The target is kinesin light chain from Agaricomycetes.

Target sequence: MGNLAIIYRSLGKHADAEKLKIKVLDMRNRLLGEEHPDTVAAMDAEKLQIKVLAMRNRLLGEEHPDTISAMGNLANTYACLGRYADAKKLQIKVLHMRNRLLGEEHPAIISAMNSLAATYDYLGKYPDAEKLQIQVLDMDRRLLGEEHPNTIIAMGNLAIIYKSLGKD

Starting minibinder sequence: SEEELDRERRRLIYIFNSFLQDVKDPELMEKWKERLAELKKESGGKPEIEELRELALELQQAVIEEQSQ

Computed backbone of the complex, before any changes:
């Protein structure tokens, strides 16, 4: 009967991800036809991510981890494109939902904090960026150790913020 | 101005670093770090903004694909 399918649908795991991956590839093929590669690649990433988010929201619900992940991915694309107001709006929502749903110090929360800190730094909100990035560094040190690559990356990011603040 | 370009470079490097922290495969992470280092070397430490943006977008796509496996 459908008991295993209900469990997979509930978990939102491999079957749903495979179906969404196939739809994303199909939409990419239809969108990339005759258009200019460089401009189309940037716009196609945004267009596909909007559709992935909408599909996951409909199929899995707004609070599903995969829907939240799609939201974060769209925010990251906005940040790359310099659309920081759009990125900030989504990044705040992702961070709040992950804090509520996952508890403190989950890797997904650290990732959301990193993304928001970068956006705050661009927007000139340097004290807010510093506060978040110090928290990220502290979490990385405790959870991963001083010499872990992510801890070293977090130190580099804090140095970028200090340069913005005039601290070296 | 050159000051504005340097600030944009630091911003895009920050964004790249935030994506890099999400890479699960250590060998893949190292290859992406090498690509950024090569871009900096070829440009005398001042990569073109569009090259940095494209590199960050490529990394983001790779992270998304890694998460789908």
């Amino acid at each position: 009967m459908g008991n295993l399918a209900i469990i997979y649908r509930s978990l939102g795991k491999h079957a749903d991800a495979e179906k969404l991956k196939i739809k994303v590839l199909d939409m990419r093929n239809r969108l990339l036809g005759e258009e200019h590669p460089d401009t189309v690649a940037a716009m196609d990433a945004e267009k596909l991510q909007i559709k992935v988010l909408a599909m996951r929201n409909r199929l899995l619900g707004e609070e599903h981890p995969d829907t939240i992940s799609a939201m974060g991915n769209l925010a990251n694309t906005y940040a790359c494109l310099g659309r920081y107001a759009d990125a900030k709006k989504l990044q705040i929502k992702v961070l709040h939902m992950r804090n509520r749903l996952l508890g403190e110090e989950h890797p997904a929360i650290i990732s959301a904090m990193n993304s928001l800190a970068a956006t705050y730094d661009y927007l000139g909100k340097y004290p807010d960026a510093e506060k978040l990035q110090i928290q990220v560094l502290d979490m990385d040190r405790r959870l991963l150790g001083e010499e872990h690559p992510n801890t070293i990356i977090a130190m580099g990011n804090l140095a970028i913020i200090y340069k913005s603040l005039g601290k070296d | 101005s050159e000051e504005e370009l340097d600030r944009e470079r630091r911003r895009l490097i920050y964004i790249f670093n935030s994506f890099l922290q999400d890479v699960k495969d250590p060998e893949l992470m190292e290859k992406w770090k090498e690509r950024l280092a090569e871009l900096k070397k070829e440009s005398g430490g001042k990569p073109e903004i569009e090259e940095l943006r494209e590199l960050a977008l490529e990394l983001q796509q790779a992270v998304i694909e890694e998460q789908s496996q």

All structures and binding changes described here are computational predictions, not experimental observations.

## Variant 1: Q60Y

The model estimates that Q60Y greatly diminishes binding relative to the starting design, which serves as the parent sequence. In binder helix 3, Q60 hydrogen-bonds to the target's T77 and N73 backbone and rests against N76. The tyrosine variant cannot be placed reliably on the target, so its contacts are unknown. The ring is probably too bulky for this polar site.

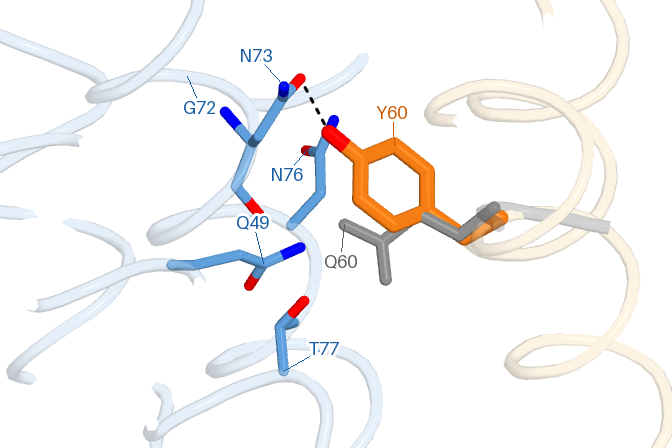
Q60Y, with the old side chain in gray, the new one in orange, and target residues Q49, G72, N73, N76 and T77 in blue. Dashes in these pictures mark polar contacts in a single prediction; a bond that most other predictions lack is treated as absent in the text.

## Variant 2: F19Y

Predicted affinity following F19Y, with the parent sequence as reference, decreases. F19, in binder helix 1, lies against the target's N76 and C80. Tyrosine stays beside N76 and hydrogen-bonds to its backbone, but loses C80. Binder I15 picks up C80, while binder S18 leaves target N114. The new bond apparently does not make up for the disturbed packing.

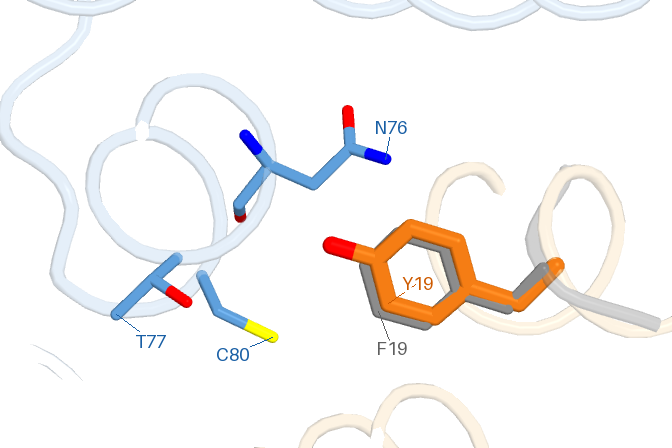
F19Y beside target residues N76, T77 and C80.

## Variant 3: L57D

Once L57D is introduced, the modelled interaction weakens sharply. L57, in binder helix 3, covers the target's A42 and C80, and with aspartate the model finds no dependable binding arrangement. A likely cause is the cost of stripping water from a carboxylate beside small nonpolar side chains that cannot compensate its charge.

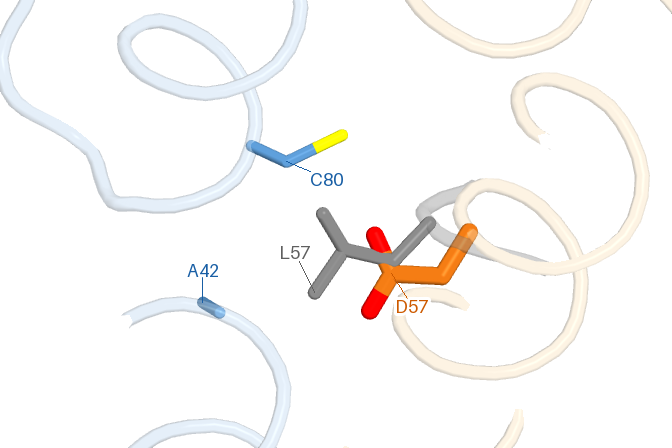
L57D with target residues A42 and C80.

## Variant 4: I15F

The model estimates that I15F leaves binding essentially unchanged, and the parent sequence stays. I15, in binder helix 1, contacts the target's A79 and Y84. Phenylalanine keeps both and also reaches A118 and T119. Binder S18 trades its contact with target N114 for a hydrogen bond to S115, and binder Q67 bonds to target N73. There seems to be room for a ring, but the added contacts bring no clear benefit.

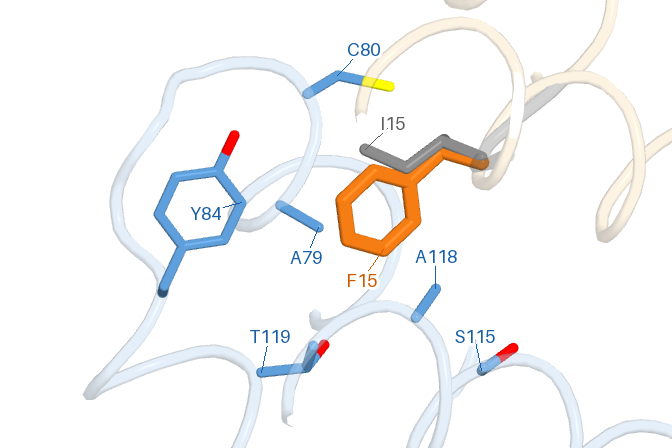
I15F among target residues A79, Y84, A118 and T119.

## Variant 5: R10E

Computed affinity following R10E is maintained at about the level of the parent sequence, which is retained. R10, in binder helix 1, lies against the target's K163, bringing positive charges together. Glutamate replaces this with a salt bridge. The pairing looks more favorable, but water may screen these charges enough that neither arrangement matters much.

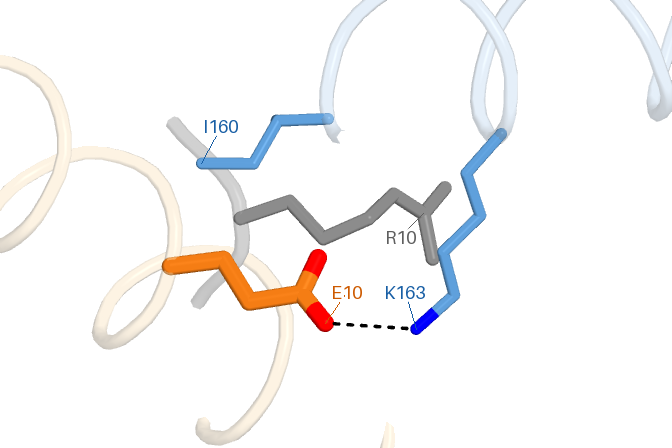
R10E near target residues I160 and K163.

## Variant 6: L20Y

With L20Y in place, the predicted interaction weakens. Leucine and tyrosine both touch the target's I153 from binder helix 1, but the binder shifts in the variant. The backbone of its Q21 loses a hydrogen bond to target N150, and its M29, in helix 2, leaves target P149. This suggests that the larger ring fits only at the expense of nearby contacts.

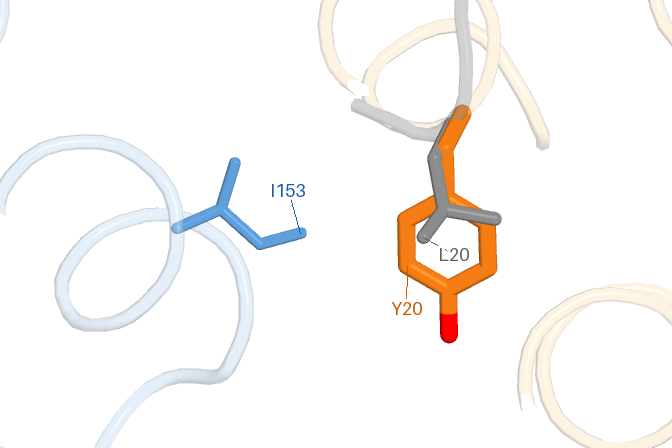
L20Y next to target residue I153.

## Variant 7: R53Y

By the model's estimate, R53Y diminishes binding. R53, in binder helix 3, touches the target's C80 and hydrogen-bonds to its backbone. Tyrosine contacts C80 and D38 without that bond. The binder also moves, and its Q21 loses packing and a backbone hydrogen bond with target N150. A rigid ring here may unseat helix 1 farther along the interface.

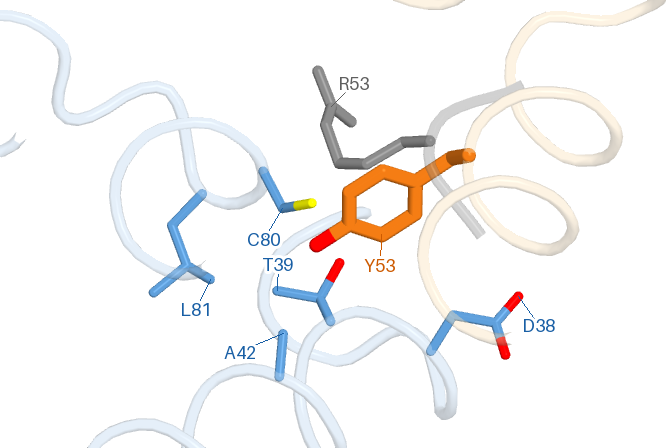
R53Y with target residues D38, A42, C80 and L81.

## Variant 8: Q60S

Relative to the parent sequence, predicted affinity falls after Q60S. Glutamine reaches from binder helix 3 to hydrogen-bond with the target's T77 and N73 backbone, whereas serine only grazes these residues and Q49. Binder I64 and Q67 gain contacts nearby, but binder Q21 loses part of its hold on target N150. Together with Q60Y, this suggests that the site needs a slender polar side chain with enough reach.

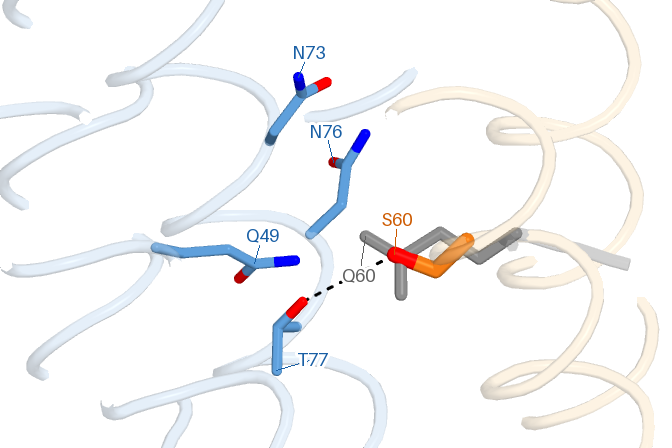
Q60S facing target residues Q49, N73, N76 and T77.

## Variant 9: I64N

Once I64N is introduced, the computed interaction weakens. I64, in binder helix 3, sits against the target's N73. Asparagine keeps that contact and adds a hydrogen bond to it. The contacts alone do not explain the loss, although asparagine is harder to desolvate and generally less suited to a helix.

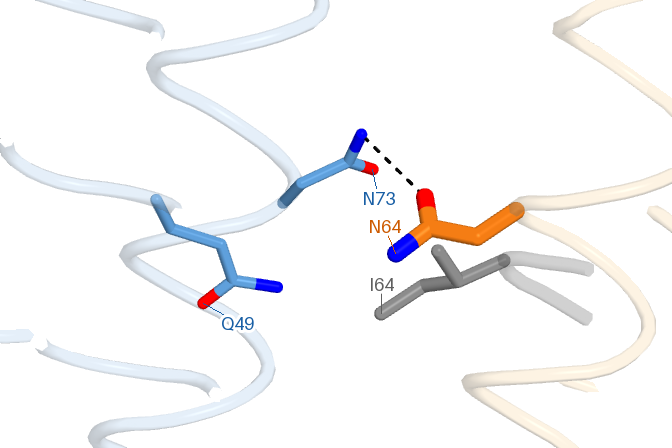
I64N beside target residues Q49 and N73.

## Variant 10: Y14F

The model estimates that Y14F boosts binding. Y14, in binder helix 1, is surrounded by the target's A117, A118, D121, N157, I160 and I161, and hydrogen-bonds to Q133. Phenylalanine keeps all these neighbors and simply touches Q133. In this substantially nonpolar pocket, the hydroxyl's bond may not repay the cost of burying it. Y14F enters the parent sequence.

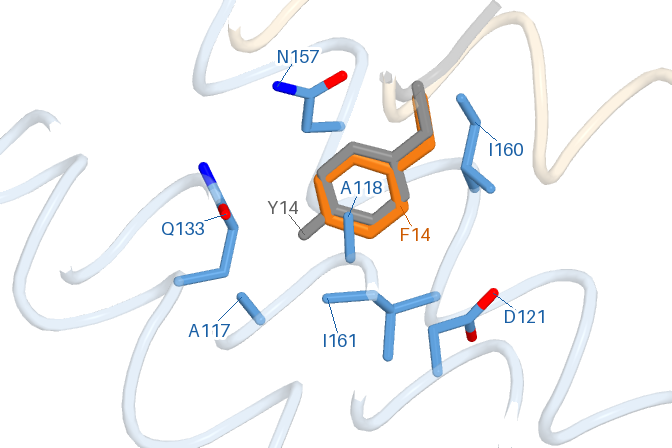
Y14F among target residues A117, A118, D121, Q133, N157, I160 and I161.

## Variant 11: Q21R

Predicted affinity following Q21R, with the updated parent sequence as reference, increases. Q21, in binder helix 1, hydrogen-bonds to the target's N114 and N150 and touches I153. Arginine gives up those bonds but lies along N114 and N150 and forms a salt bridge with D140. Binder S18 also gains a hydrogen bond to target N114. The longer, positive side chain probably helps by reaching the carboxylate. Q21R is carried forward.

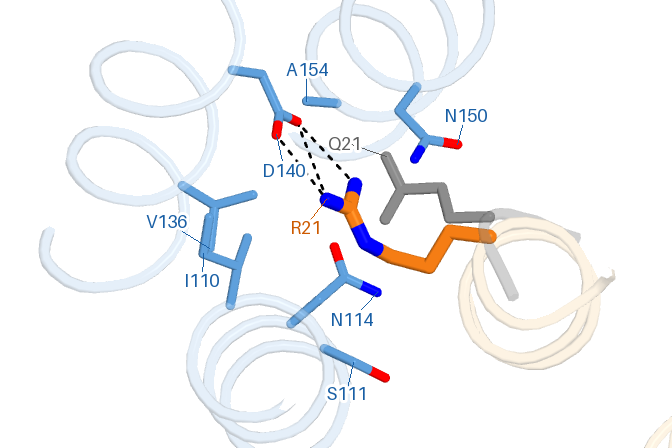
Q21R with target residues S111, N114, D140 and N150.

## Variant 12: I13V and L57I

Once I13V and L57I are introduced together, the modelled interaction persists largely unaltered. In binder helix 1, I13 only brushes the target's I160, while valine makes fuller contact. In helix 3, L57 touches target C80 in the current parent sequence, and isoleucine touches both A42 and C80. The bond from binder S18 to target N114 is lost. These conservative substitutions appear tolerated, though opposing effects could cancel. Neither is kept.

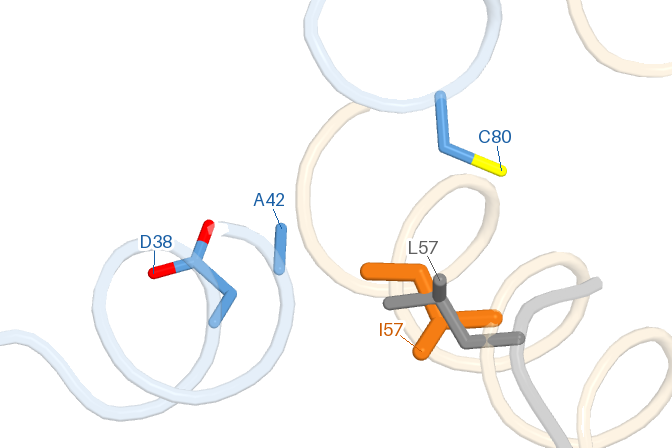
L57I near target residues D38, A42 and C80.

## Variant 13: R11K and D22N

The model estimates that R11K and D22N, both in binder helix 1, together improve binding. R11 rests against the target's Y122. Lysine keeps that contact and adds hydrogen bonds to target Y126 and the D121 backbone. At binder position 22, asparagine preserves the hydrogen bond to target S111 while removing a negative charge.

Elsewhere, binder R21 gains contact with target S111, binder Q60 bonds to target N76 instead of the N73 backbone, and binder S18 and R53 lose their bonds to target N114 and C80. The gain could come from the lysine's bonds, the neutral amide or both. Both substitutions join the parent sequence.

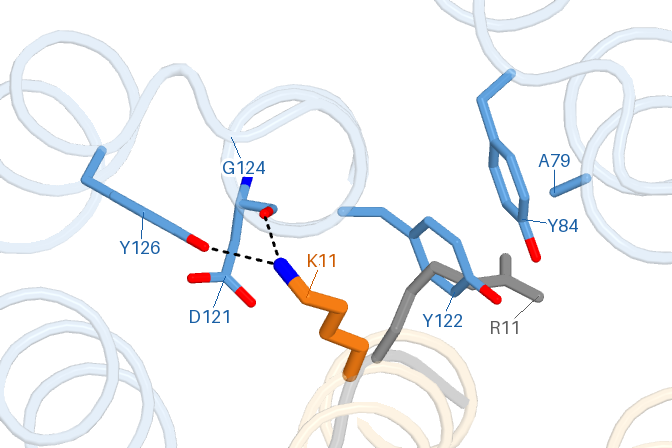
R11K among target residues Y84, D121, Y122 and Y126.

## Variant 14: L12F

Compared with the parent sequence, computed affinity holds steady after L12F. Leucine and phenylalanine both lean on the target's Y122 from binder helix 1. Binder R53 regains its bond to the target's C80 backbone, while binder Q67 loses one to target S69. The ring finds no new partner, which may be why it adds little, and it is not adopted.

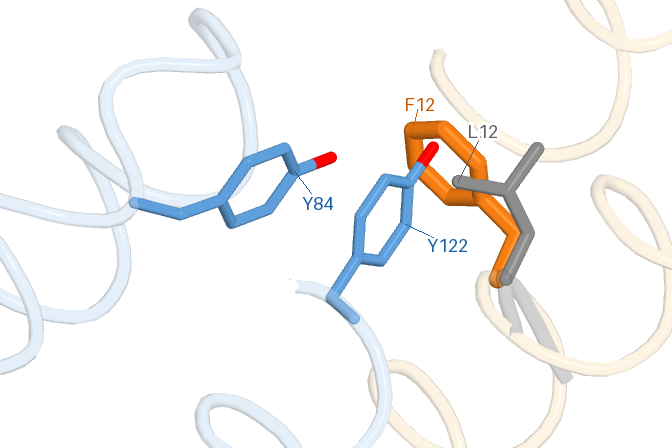
L12F beside target residues Y84 and Y122.

## Variant 15: R10H

With R10H introduced, the predicted interaction weakens. Histidine, in binder helix 1, still touches the target's K163 and avoids arginine's like-charge pairing. Binder R53 gains a bond to target Y84, and binder Q67 loses its bond to target S69. These contacts do not clearly explain the decline. Taken with R10E, the result suggests that repulsion from K163 is not what limits this design.

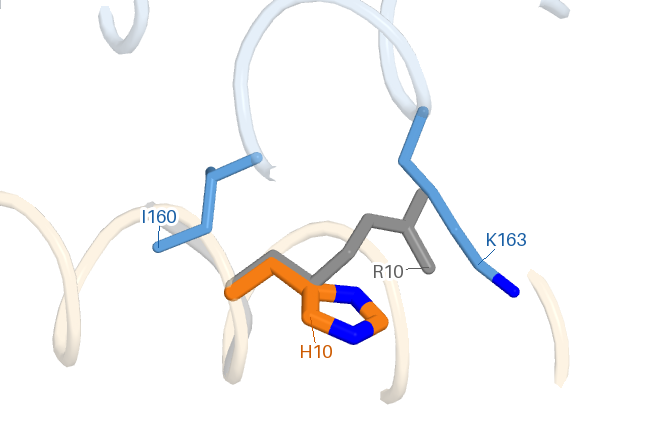
R10H near target residues I160 and K163, with the old binder laid onto the new pose.

## Variant 16: F14Y

The model estimates that the reversion F14Y does not appreciably change binding. Tyrosine fills the same pocket from binder helix 1 and restores the hydrogen bond to target Q133, while binder Q67 loses its bond to target S69. Phenylalanine's earlier advantage does not reappear, so the preference may be modest or depend on the surrounding sequence. The parent sequence keeps F14.

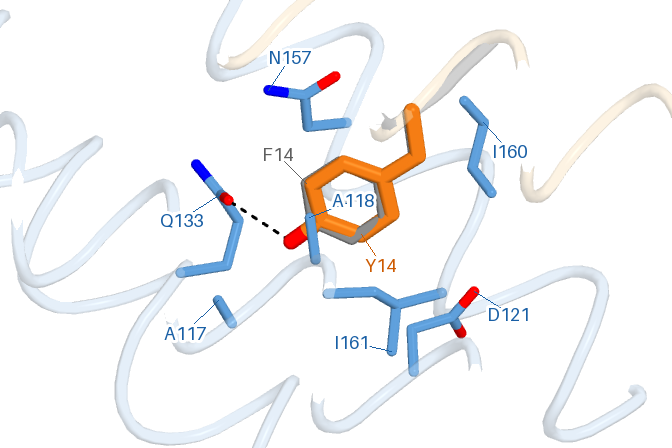
F14Y among target residues A117, A118, Q133, N157, I160 and I161.

## Variant 17: I15N

Predicted affinity following I15N is maintained. In the parent sequence, I15 of helix 1 now contacts the target's Y84 and Y122, whereas asparagine only skims A79, Y84 and A118. Binder K11 gains a bond to the target's Y122 backbone and binder I64 reaches target Q49, which may compensate. Since I15F is also neutral, packing at this position seems to matter little. I15 stays.

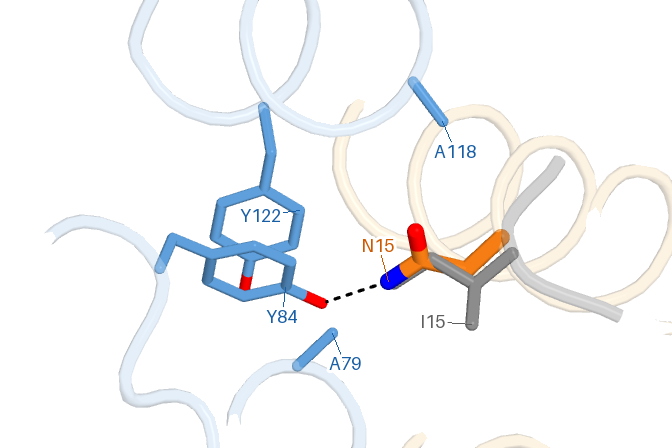
I15N with target residues A79, Y84, A118 and Y122.

## Variant 18: R53K

Once R53K is introduced, the modelled interaction strengthens. R53, in binder helix 3, by now makes only glancing contact with the target's C80, and lysine has no consistent partner. Binder K11 gains a bond to the target's Y122 backbone, while binder Q67 loses its bond to target S69. Local contacts do not explain the gain, which may reflect an indirect change in how the helices sit. R53K is kept.

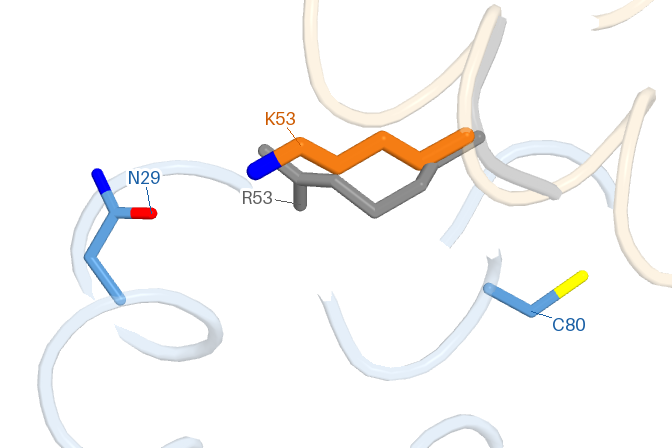
R53K with target residues N29 and C80.

## The resulting design and what the target favors

The best design carries R11K, Y14F, Q21R, D22N and R53K. It is predicted to bind far better than the starting design, and its interface is modelled with confidence.

Final sequence: SEEELDRERRKLIFIFNSFLRNVKDPELMEKWKERLAELKKESGGKPEIEELKELALELQQAVIEEQSQ

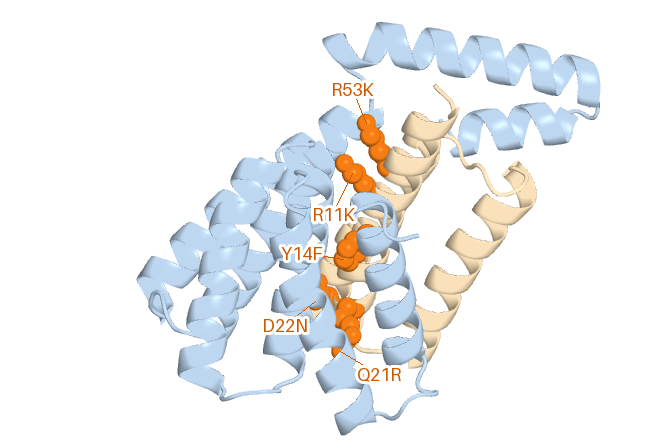
The whole final complex, with the target in pale blue, the binder in pale orange and the side chains that differ from the start as orange spheres.

The predictions favor an interface carried by binder helices 1 and 3. On helix 1, they favor an aromatic ring at position 14, in the target pocket lined by A117, A118, I160 and I161, where phenylalanine does at least as well as tyrosine. They also favor phenylalanine at 19 against target N76 and C80, and arginine at 21 reaching target D140. Lysine at 11, near target Y122 and Y126, and asparagine at 22, bonded to target S111, are supported only as a pair.

On helix 3, the predictions favor aliphatic side chains at 57, over target A42 and C80, and at 64, against target N73. Glutamine is preferred at 60, beside target N76, and lysine at 53 despite its lack of a stable contact.

The largest predicted losses come from aspartate at binder position 57 and tyrosine at 60. The model also disfavors tyrosine at 19, 20 or 53, serine at 60, asparagine at 64 and histidine at 10. Binder positions 12 and 15 tolerate the substitutions tried without benefiting from them. An extra hydrogen bond or salt bridge does not by itself raise predicted affinity, so each is best weighed against the packing it disturbs and the polar groups it buries.